The target was a carrier domain-containing protein, possibly represented here by just one of its domains. Its binding site was a mostly helical surface, with a short stretch of loop, that mixed hydrophobic and charged side chains.

Target sequence: MTTALAGTAEFRTLLEEELGLYLEEEDLDRPLDDFPDWDSVLLLRLVTVVERVVGRRIPVADLLEVRTFRQMHQVVTEP

The binder was a nanobody (VHH), with this starting sequence: QVQLQESGGGLVQPGGSLRLSCAASGFTFSNHNMYWVRQAPEKGLEWVSTIYAEDSETYYKDSVKGRFTVSRDNAKNTLYLQMNSLKPEDAAQYYCATLIKDEGSTLYRGQGTQVTVSS

The predicted pose of the binder on its target:
Amino acid sequence: MTTALAGTAEFRTLLEEELGLYLEEEDLDRPLDDFPDWDSVLLLRLVTVVERVVGRRIPVADLLEVRTFRQMHQVVTEP
Amino acid sequence: QVQLQESGGGLVQPGGSLRLSCAASGFTFSNHNMYWVRQAPEKGLEWVSTIYAEDSETYYKDSVKGRFTVSRDNAKNTLYLQMNSLKPEDAAQYYCATLIKDEGSTLYRGQGTQVTVSS
Repeated sequence: MTTALAGTAEFRTLLEEELGLYLEEEDLDRPLDDFPDWDSVLLLRLVTVVERVVGRRIPVADLLEVRTFRQMHQVVTEP
Repeated sequence: QVQLQESGGGLVQPGGSLRLSCAASGFTFSNHNMYWVRQAPEKGLEWVSTIYAEDSETYYKDSVKGRFTVSRDNAKNTLYLQMNSLKPEDAAQYYCATLIKDEGSTLYRGQGTQVTVSS
């Protein structure tokens, strides 16, 4: 399993650099509904970038049930 | 230059079926993952299905799994969505989409095709 996104710092950097989404560490625990820019377009973009980085497929369905960016990070880093 | 054109929408009764098509041009279709997304009135875009370029593996939103089938014909640059057992909640404008790497991986979609499910 890759360690490319092992920490939340790396995940926040990916969100900034690839999606233009700027989050503080504390923001990772806020409900996704608090972020009006977060939508299915960004979700598809995130999946594409993450798959490139971690070298495995992350189906969009696995991410639809998360409620925070921290949960999202857990999904993309777990086998 | 990137062009996606959806067709095949219409009015059906609950339980009915529709087959959507998406004609693609302006990019190497066979090298790009393709998506179906949909939008109901006053709602944001909702992911429905993904089909991967490399091996045509497919993934679906849970609420459509078992009812919808995505497929592609790379020789015809065409994406399909077979929708069976349609429900009122499936009524939406359906778009095919792809992500093209430029600065920030732009999502391209067509004009959409309307699916209406009436009781």

Residues are numbered sequentially along each chain, not by an antibody scheme. All structures were computed, and every effect on binding is a prediction rather than a measurement.

In the starting model, the binder's CDR1 and CDR3 loops lay against the target helix carrying V41, L44, R45 and T48, while CDR2 met target E51, R57 and P59. Framework residues L45 and W47 of the binder also made contact. Each candidate carried one replacement in the template, meaning the best design up to that point, and was compared with it.

## Candidate 1: Y52R

Binder Y52, in CDR2, hydrogen-bonded to target E51 and packed against both E51 and R57. In silico, replacing it with arginine lowered affinity for the target. No reliable bound arrangement emerged, and the starting design remained the template. Arginine might seem a natural partner for E51, but its positive charge would probably also have sat close to target R57.

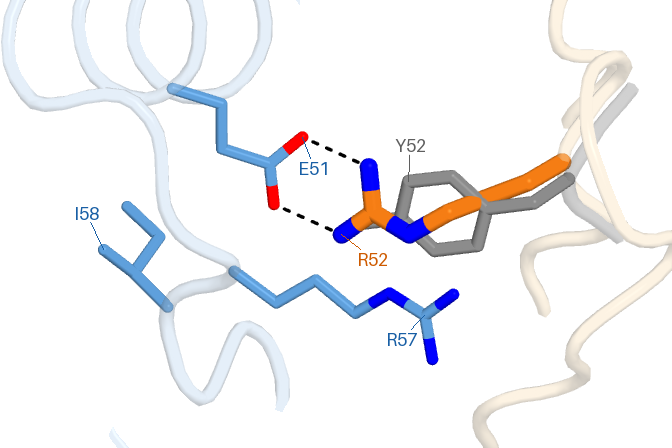
Y52R is shown with the old side chain in gray, the new one in orange, and target E51, R57 and I58 in blue. Throughout, dashed lines are the polar contacts of just the one model drawn; the text goes by what most predictions agree on, which may be fewer bonds.

## Candidate 2: Y59K

Further along CDR2, binder Y59 rested against target P59. With Y59K in place, predicted binding was weaker than for the template, so the tyrosine stayed. The candidate could not be placed on the target with confidence. Aromatic rings often stack well on proline, and a flexible, charged lysine was probably a poor substitute.

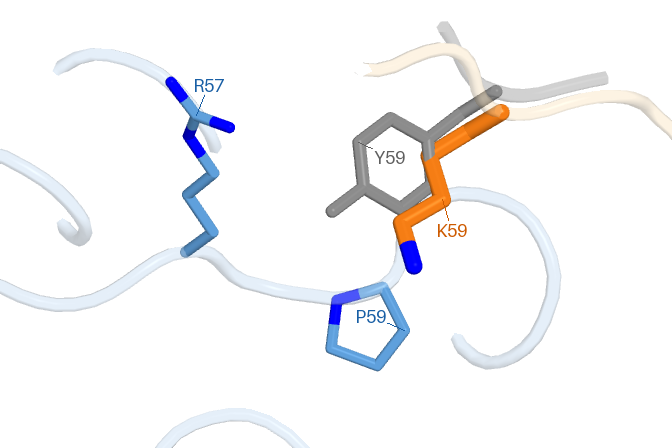
The Y59K replacement is shown beside target R57 and P59.

## Candidate 3: L107F

In CDR3, binder L107 packed against target V41. Modeling suggested that, upon its replacement with phenylalanine, the binder gained affinity, and this candidate became the template. F107 touched the same valine, so the gain may have come from a broader, more rigid side chain covering that hydrophobic spot more fully.

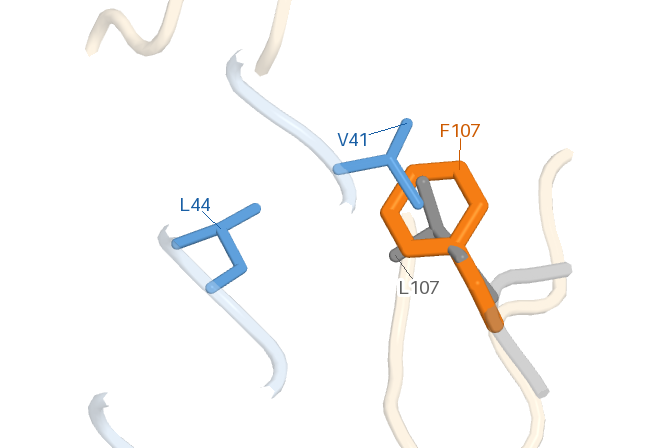
L107F is shown with target V41 and L44.

## Candidate 4: T50F

Binder T50, in CDR2, had no lasting contact with the target. Under T50F, predicted affinity went down sharply, and the threonine was kept. There was no dependable model of the complex to explain the loss. One possibility is that the large ring crowded neighboring interface residues.

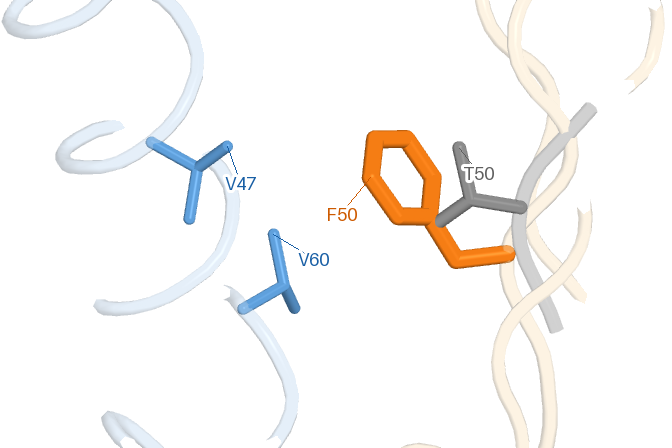
T50F is shown with target V47 and V60.

## Candidate 5: Y52D

Aspartate was next put in place of binder Y52, the partner of target E51 and R57. In silico, this greatly lowered affinity, and the template was unchanged. The new contacts could not be established. Aspartate probably gave up the ring's packing while bringing a negative charge toward E51.

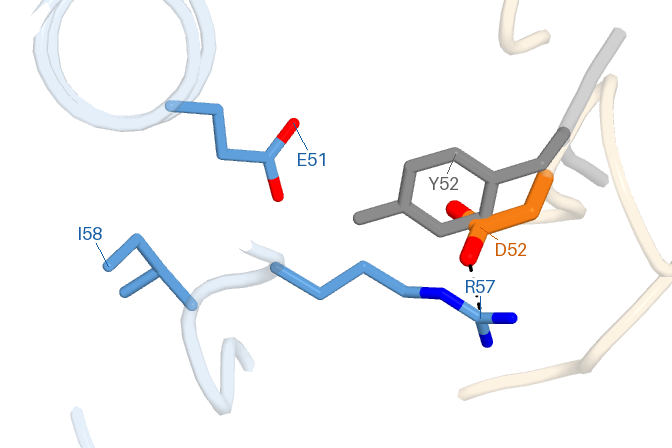
Y52D is shown near target E51, R57 and I58.

## Candidate 6: Y52W

Y52W offered a larger aromatic side chain where the binder's tyrosine lay against target E51 and R57. With it in place, computed binding was far weaker than for the template, which was retained. No convincing complex was found. Tryptophan is bulkier and holds its hydrogen-bond donor in a different place, so it may have been unable to reproduce the tyrosine's fit.

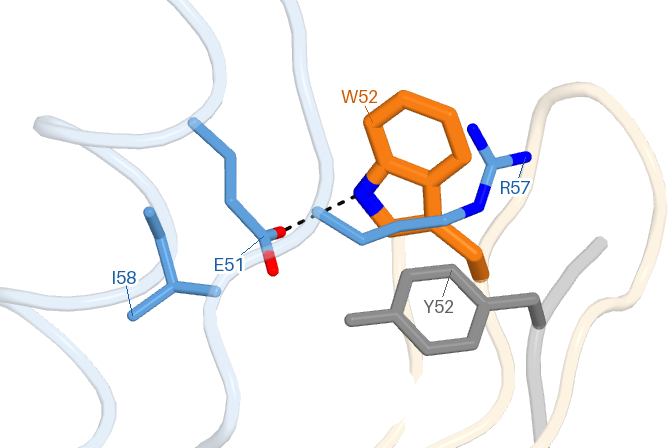
Y52W is shown alongside target E51, R57 and I58.

## Candidate 7: Y52A

Y52A removed both the ring that packed against target E51 and R57 and the hydroxyl available to E51. Modeling suggested that the binder lost a great deal of affinity, and Y52 again stayed. The bound position was uncertain. Because alanine adds neither charge nor bulk, the result implied that the tyrosine itself contributed something useful.

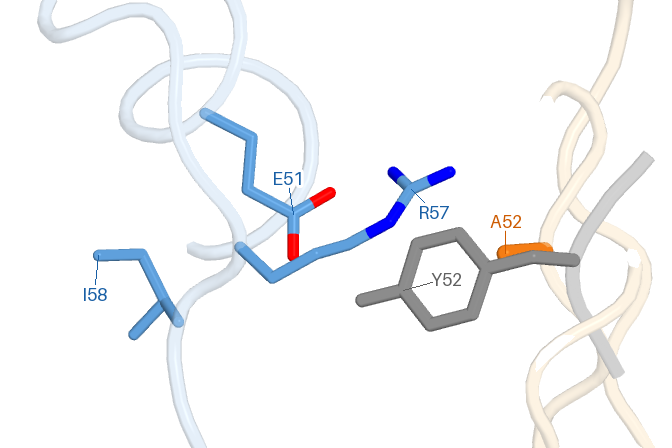
Y52A is shown with target E51, R57 and I58.

## Candidate 8: S105V

In the template, CDR3 residue S105 only grazed target R45, T48, V49 and R52. Under S105V, predicted affinity went up, and the replacement was carried forward alongside L107F. V105 packed against target T48 and V49 and made a backbone hydrogen bond to R45. Serine had made such a bond in the starting model, so the added nonpolar packing was the likelier source of the gain.

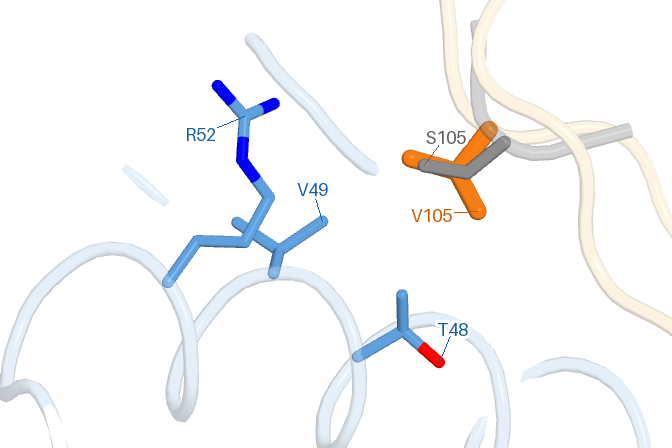
S105V is shown beside target T48, V49 and R52.

## Candidate 9: V105K

Lysine then replaced binder V105, with its packing on target T48 and V49 and its backbone bond to R45. In silico, V105K lowered affinity steeply, so the valine was kept. The candidate had no well-defined position on the target. A positive charge was probably unwelcome on a partly hydrophobic patch flanked by target R45 and R52.

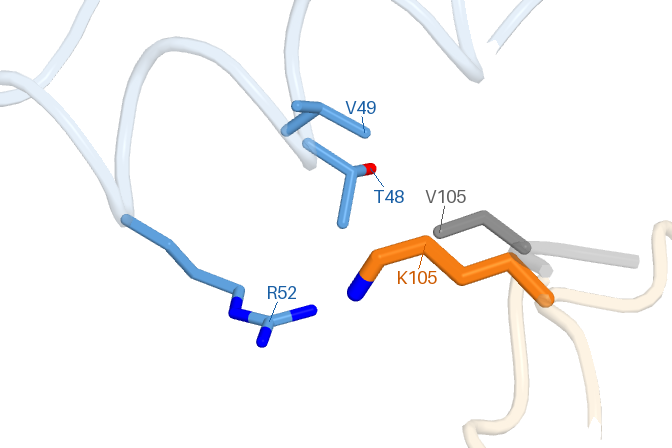
V105K is shown with target T48, V49 and R52.

## Candidate 10: L99V

Binder L99, in CDR3, lay against target L44 and R45, and L99V shortened it by one carbon. With this replacement in place, predicted binding was far stronger than for the template, and the candidate took over that role.

V99 touched target L44, R45 and T48. Elsewhere, binder K101 gained a salt bridge to target E18 and binder F107 gained packing on R45, while binder W47 and V105 lost their packing on L44 and T48, respectively. The compact, beta-branched valine may have let CDR3 settle more favorably against the helix, with effects reaching beyond its own contacts.

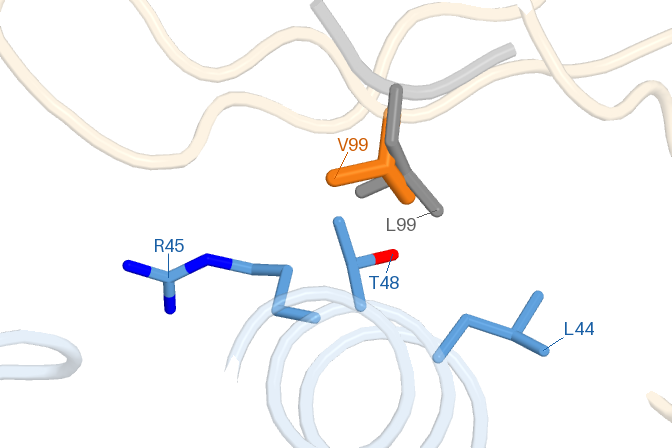
L99V is shown with target L44, R45 and T48.

## Candidate 11: F107K

Binder F107 now covered target V41 and R45. Modeling suggested that, upon F107K, the binder lost much of its affinity, and the phenylalanine stayed. No trustworthy complex was obtained. Lysine probably sacrificed hydrophobic cover over V41 while bringing a like charge toward R45.

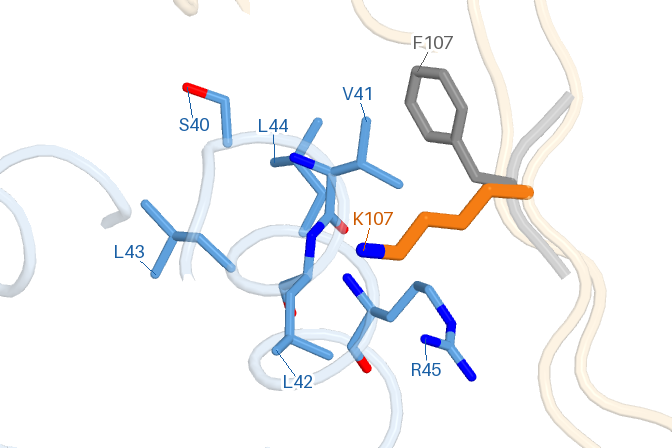
F107K is laid onto the earlier design's pose, beside target S40 through R45.

## Candidate 12: Y52F

Y52F removed only the hydroxyl from binder Y52, which still hydrogen-bonded to target E51 and packed against E51 and R57. Under this replacement, computed affinity fell sharply, leaving the template as it was. F52 kept the packing on R57 but lost both interactions with E51. Together with the other replacements here, this suggested that the site favored a ring with a precisely placed hydrogen-bond donor.

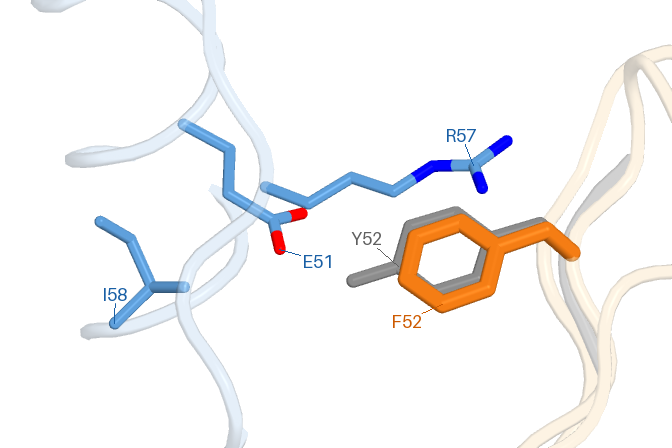
Y52F is shown near target E51, R57 and I58.

## Candidate 13: V99H

Histidine replaced binder V99, which sat against target L44, R45 and T48. In silico, affinity was far lower, and the valine was retained.

H99 touched the same residues and added a hydrogen bond to T48. Binder Y35 also regained a hydrogen bond to T48, and W47 its packing on L44. However, the salt bridge from binder K101 to target E18 disappeared, binder V105 stopped packing on R45 and V49, and binder D62 came close to the like-charged target E65. The larger, polar ring seemed to shift the interface at a cost that the new bonds did not repay.

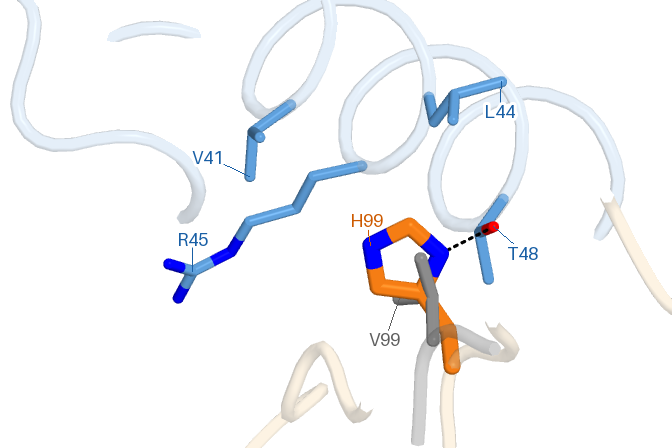
V99H is shown with target V41, L44, R45 and T48.

## Candidate 14: V105W

Binder V105 packed against target R45 and V49 in this template, with a backbone hydrogen bond to R45. With V105W in place, predicted binding was about the same, and the template kept its valine.

W105 preserved the backbone bond, hydrogen-bonded to target E18 and lay against E18, T48, V49 and R52. Meanwhile, binder K101 lost its packing on R52. The position appeared to have room for a large ring, although the extra contacts may only have offset what was lost.

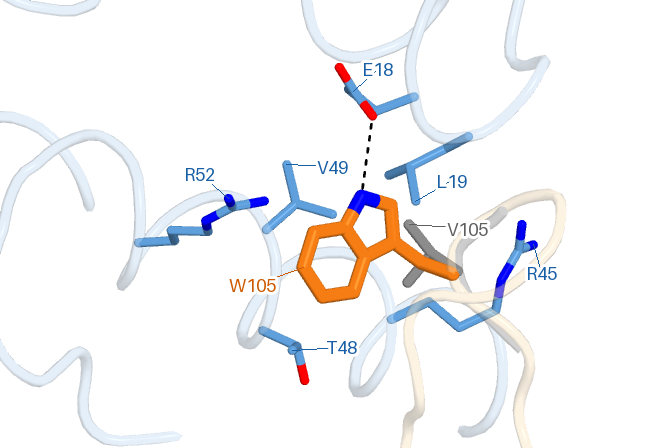
V105W is shown among target E18, L19, R45, T48, V49 and R52.

## Candidate 15: V99W

Tryptophan was also tried in place of binder V99, facing target L44, R45 and T48. Modeling suggested a large loss of affinity, and the replacement was not kept. The binder's placement was too uncertain to assign contacts. Since leucine, histidine and tryptophan all ranked well below valine, limited space was a plausible explanation.

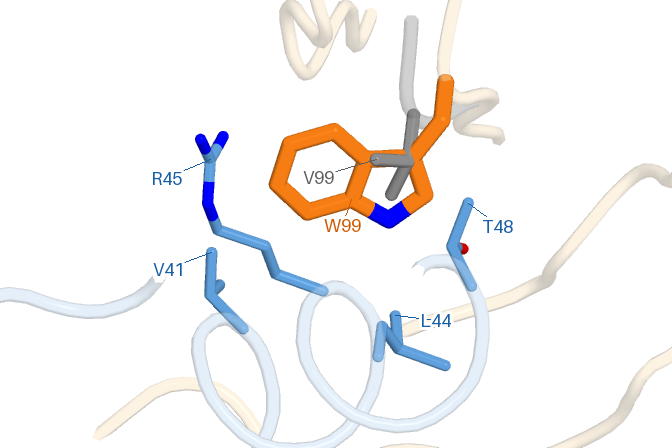
V99W is shown beside target V41, L44, R45 and T48.

## Candidate 16: Y35K

Binder Y35, in CDR1, rested on target L44. Under Y35K, predicted affinity went down steeply, and the template stood. No reliable bound structure emerged, but exchanging an aromatic ring for a charged chain probably left L44 without a suitable partner at this position.

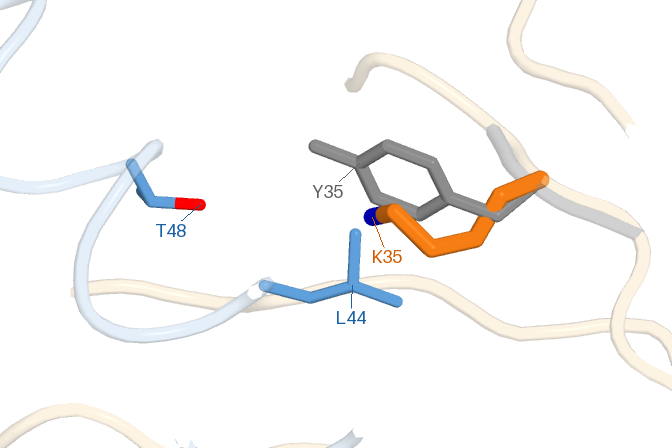
Y35K is laid onto the earlier design's pose, near target L44 and T48.

## What the predictions favored

The best design overall was candidate 10, which combined L99V, S105V and L107F. It was predicted to bind far better than the starting design, and its interface was modeled with confidence.

Final sequence: QVQLQESGGGLVQPGGSLRLSCAASGFTFSNHNMYWVRQAPEKGLEWVSTIYAEDSETYYKDSVKGRFTVSRDNAKNTLYLQMNSLKPEDAAQYYCATVIKDEGVTFYRGQGTQVTVSS

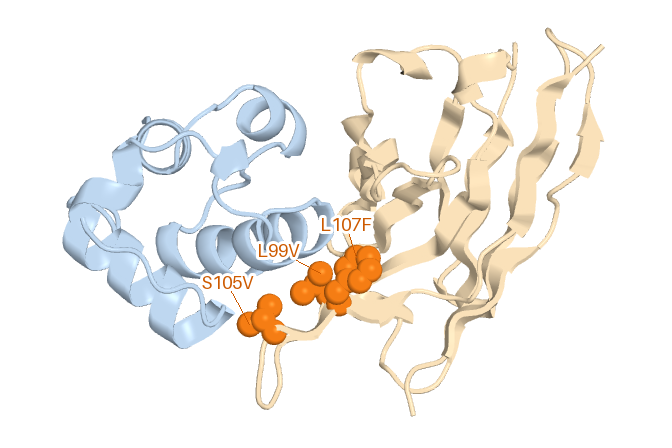
The whole final complex is shown with the target in pale blue, the binder in pale orange, and the side chains that differ from the start as orange spheres.

Along the target helix from V41 to V49, the predictions favored hydrophobic binder side chains sized to each position. These were a compact valine at 99, phenylalanine at 107, and valine at 105, where tryptophan did about as well. Tyrosine was preferred to lysine at binder positions 35 and 59, and to every alternative tried at 52, where its ring met target R57 and its hydroxyl could reach E51.

Other modeled contacts were never tested by replacement. Binder D55 and K101 formed salt bridges with target R57 and E18, respectively. In the binder's framework, W47 covered target V60, A61 and L64, and L45 made a backbone hydrogen bond to target S40.

The predictions argued against lysine at binder positions 35, 59, 105 and 107, a bulky ring at 50, and larger side chains at 99. They favored a binder that kept Y52 intact, fitted nonpolar CDR3 residues closely to the helix, and placed its charges where the target offered opposite ones.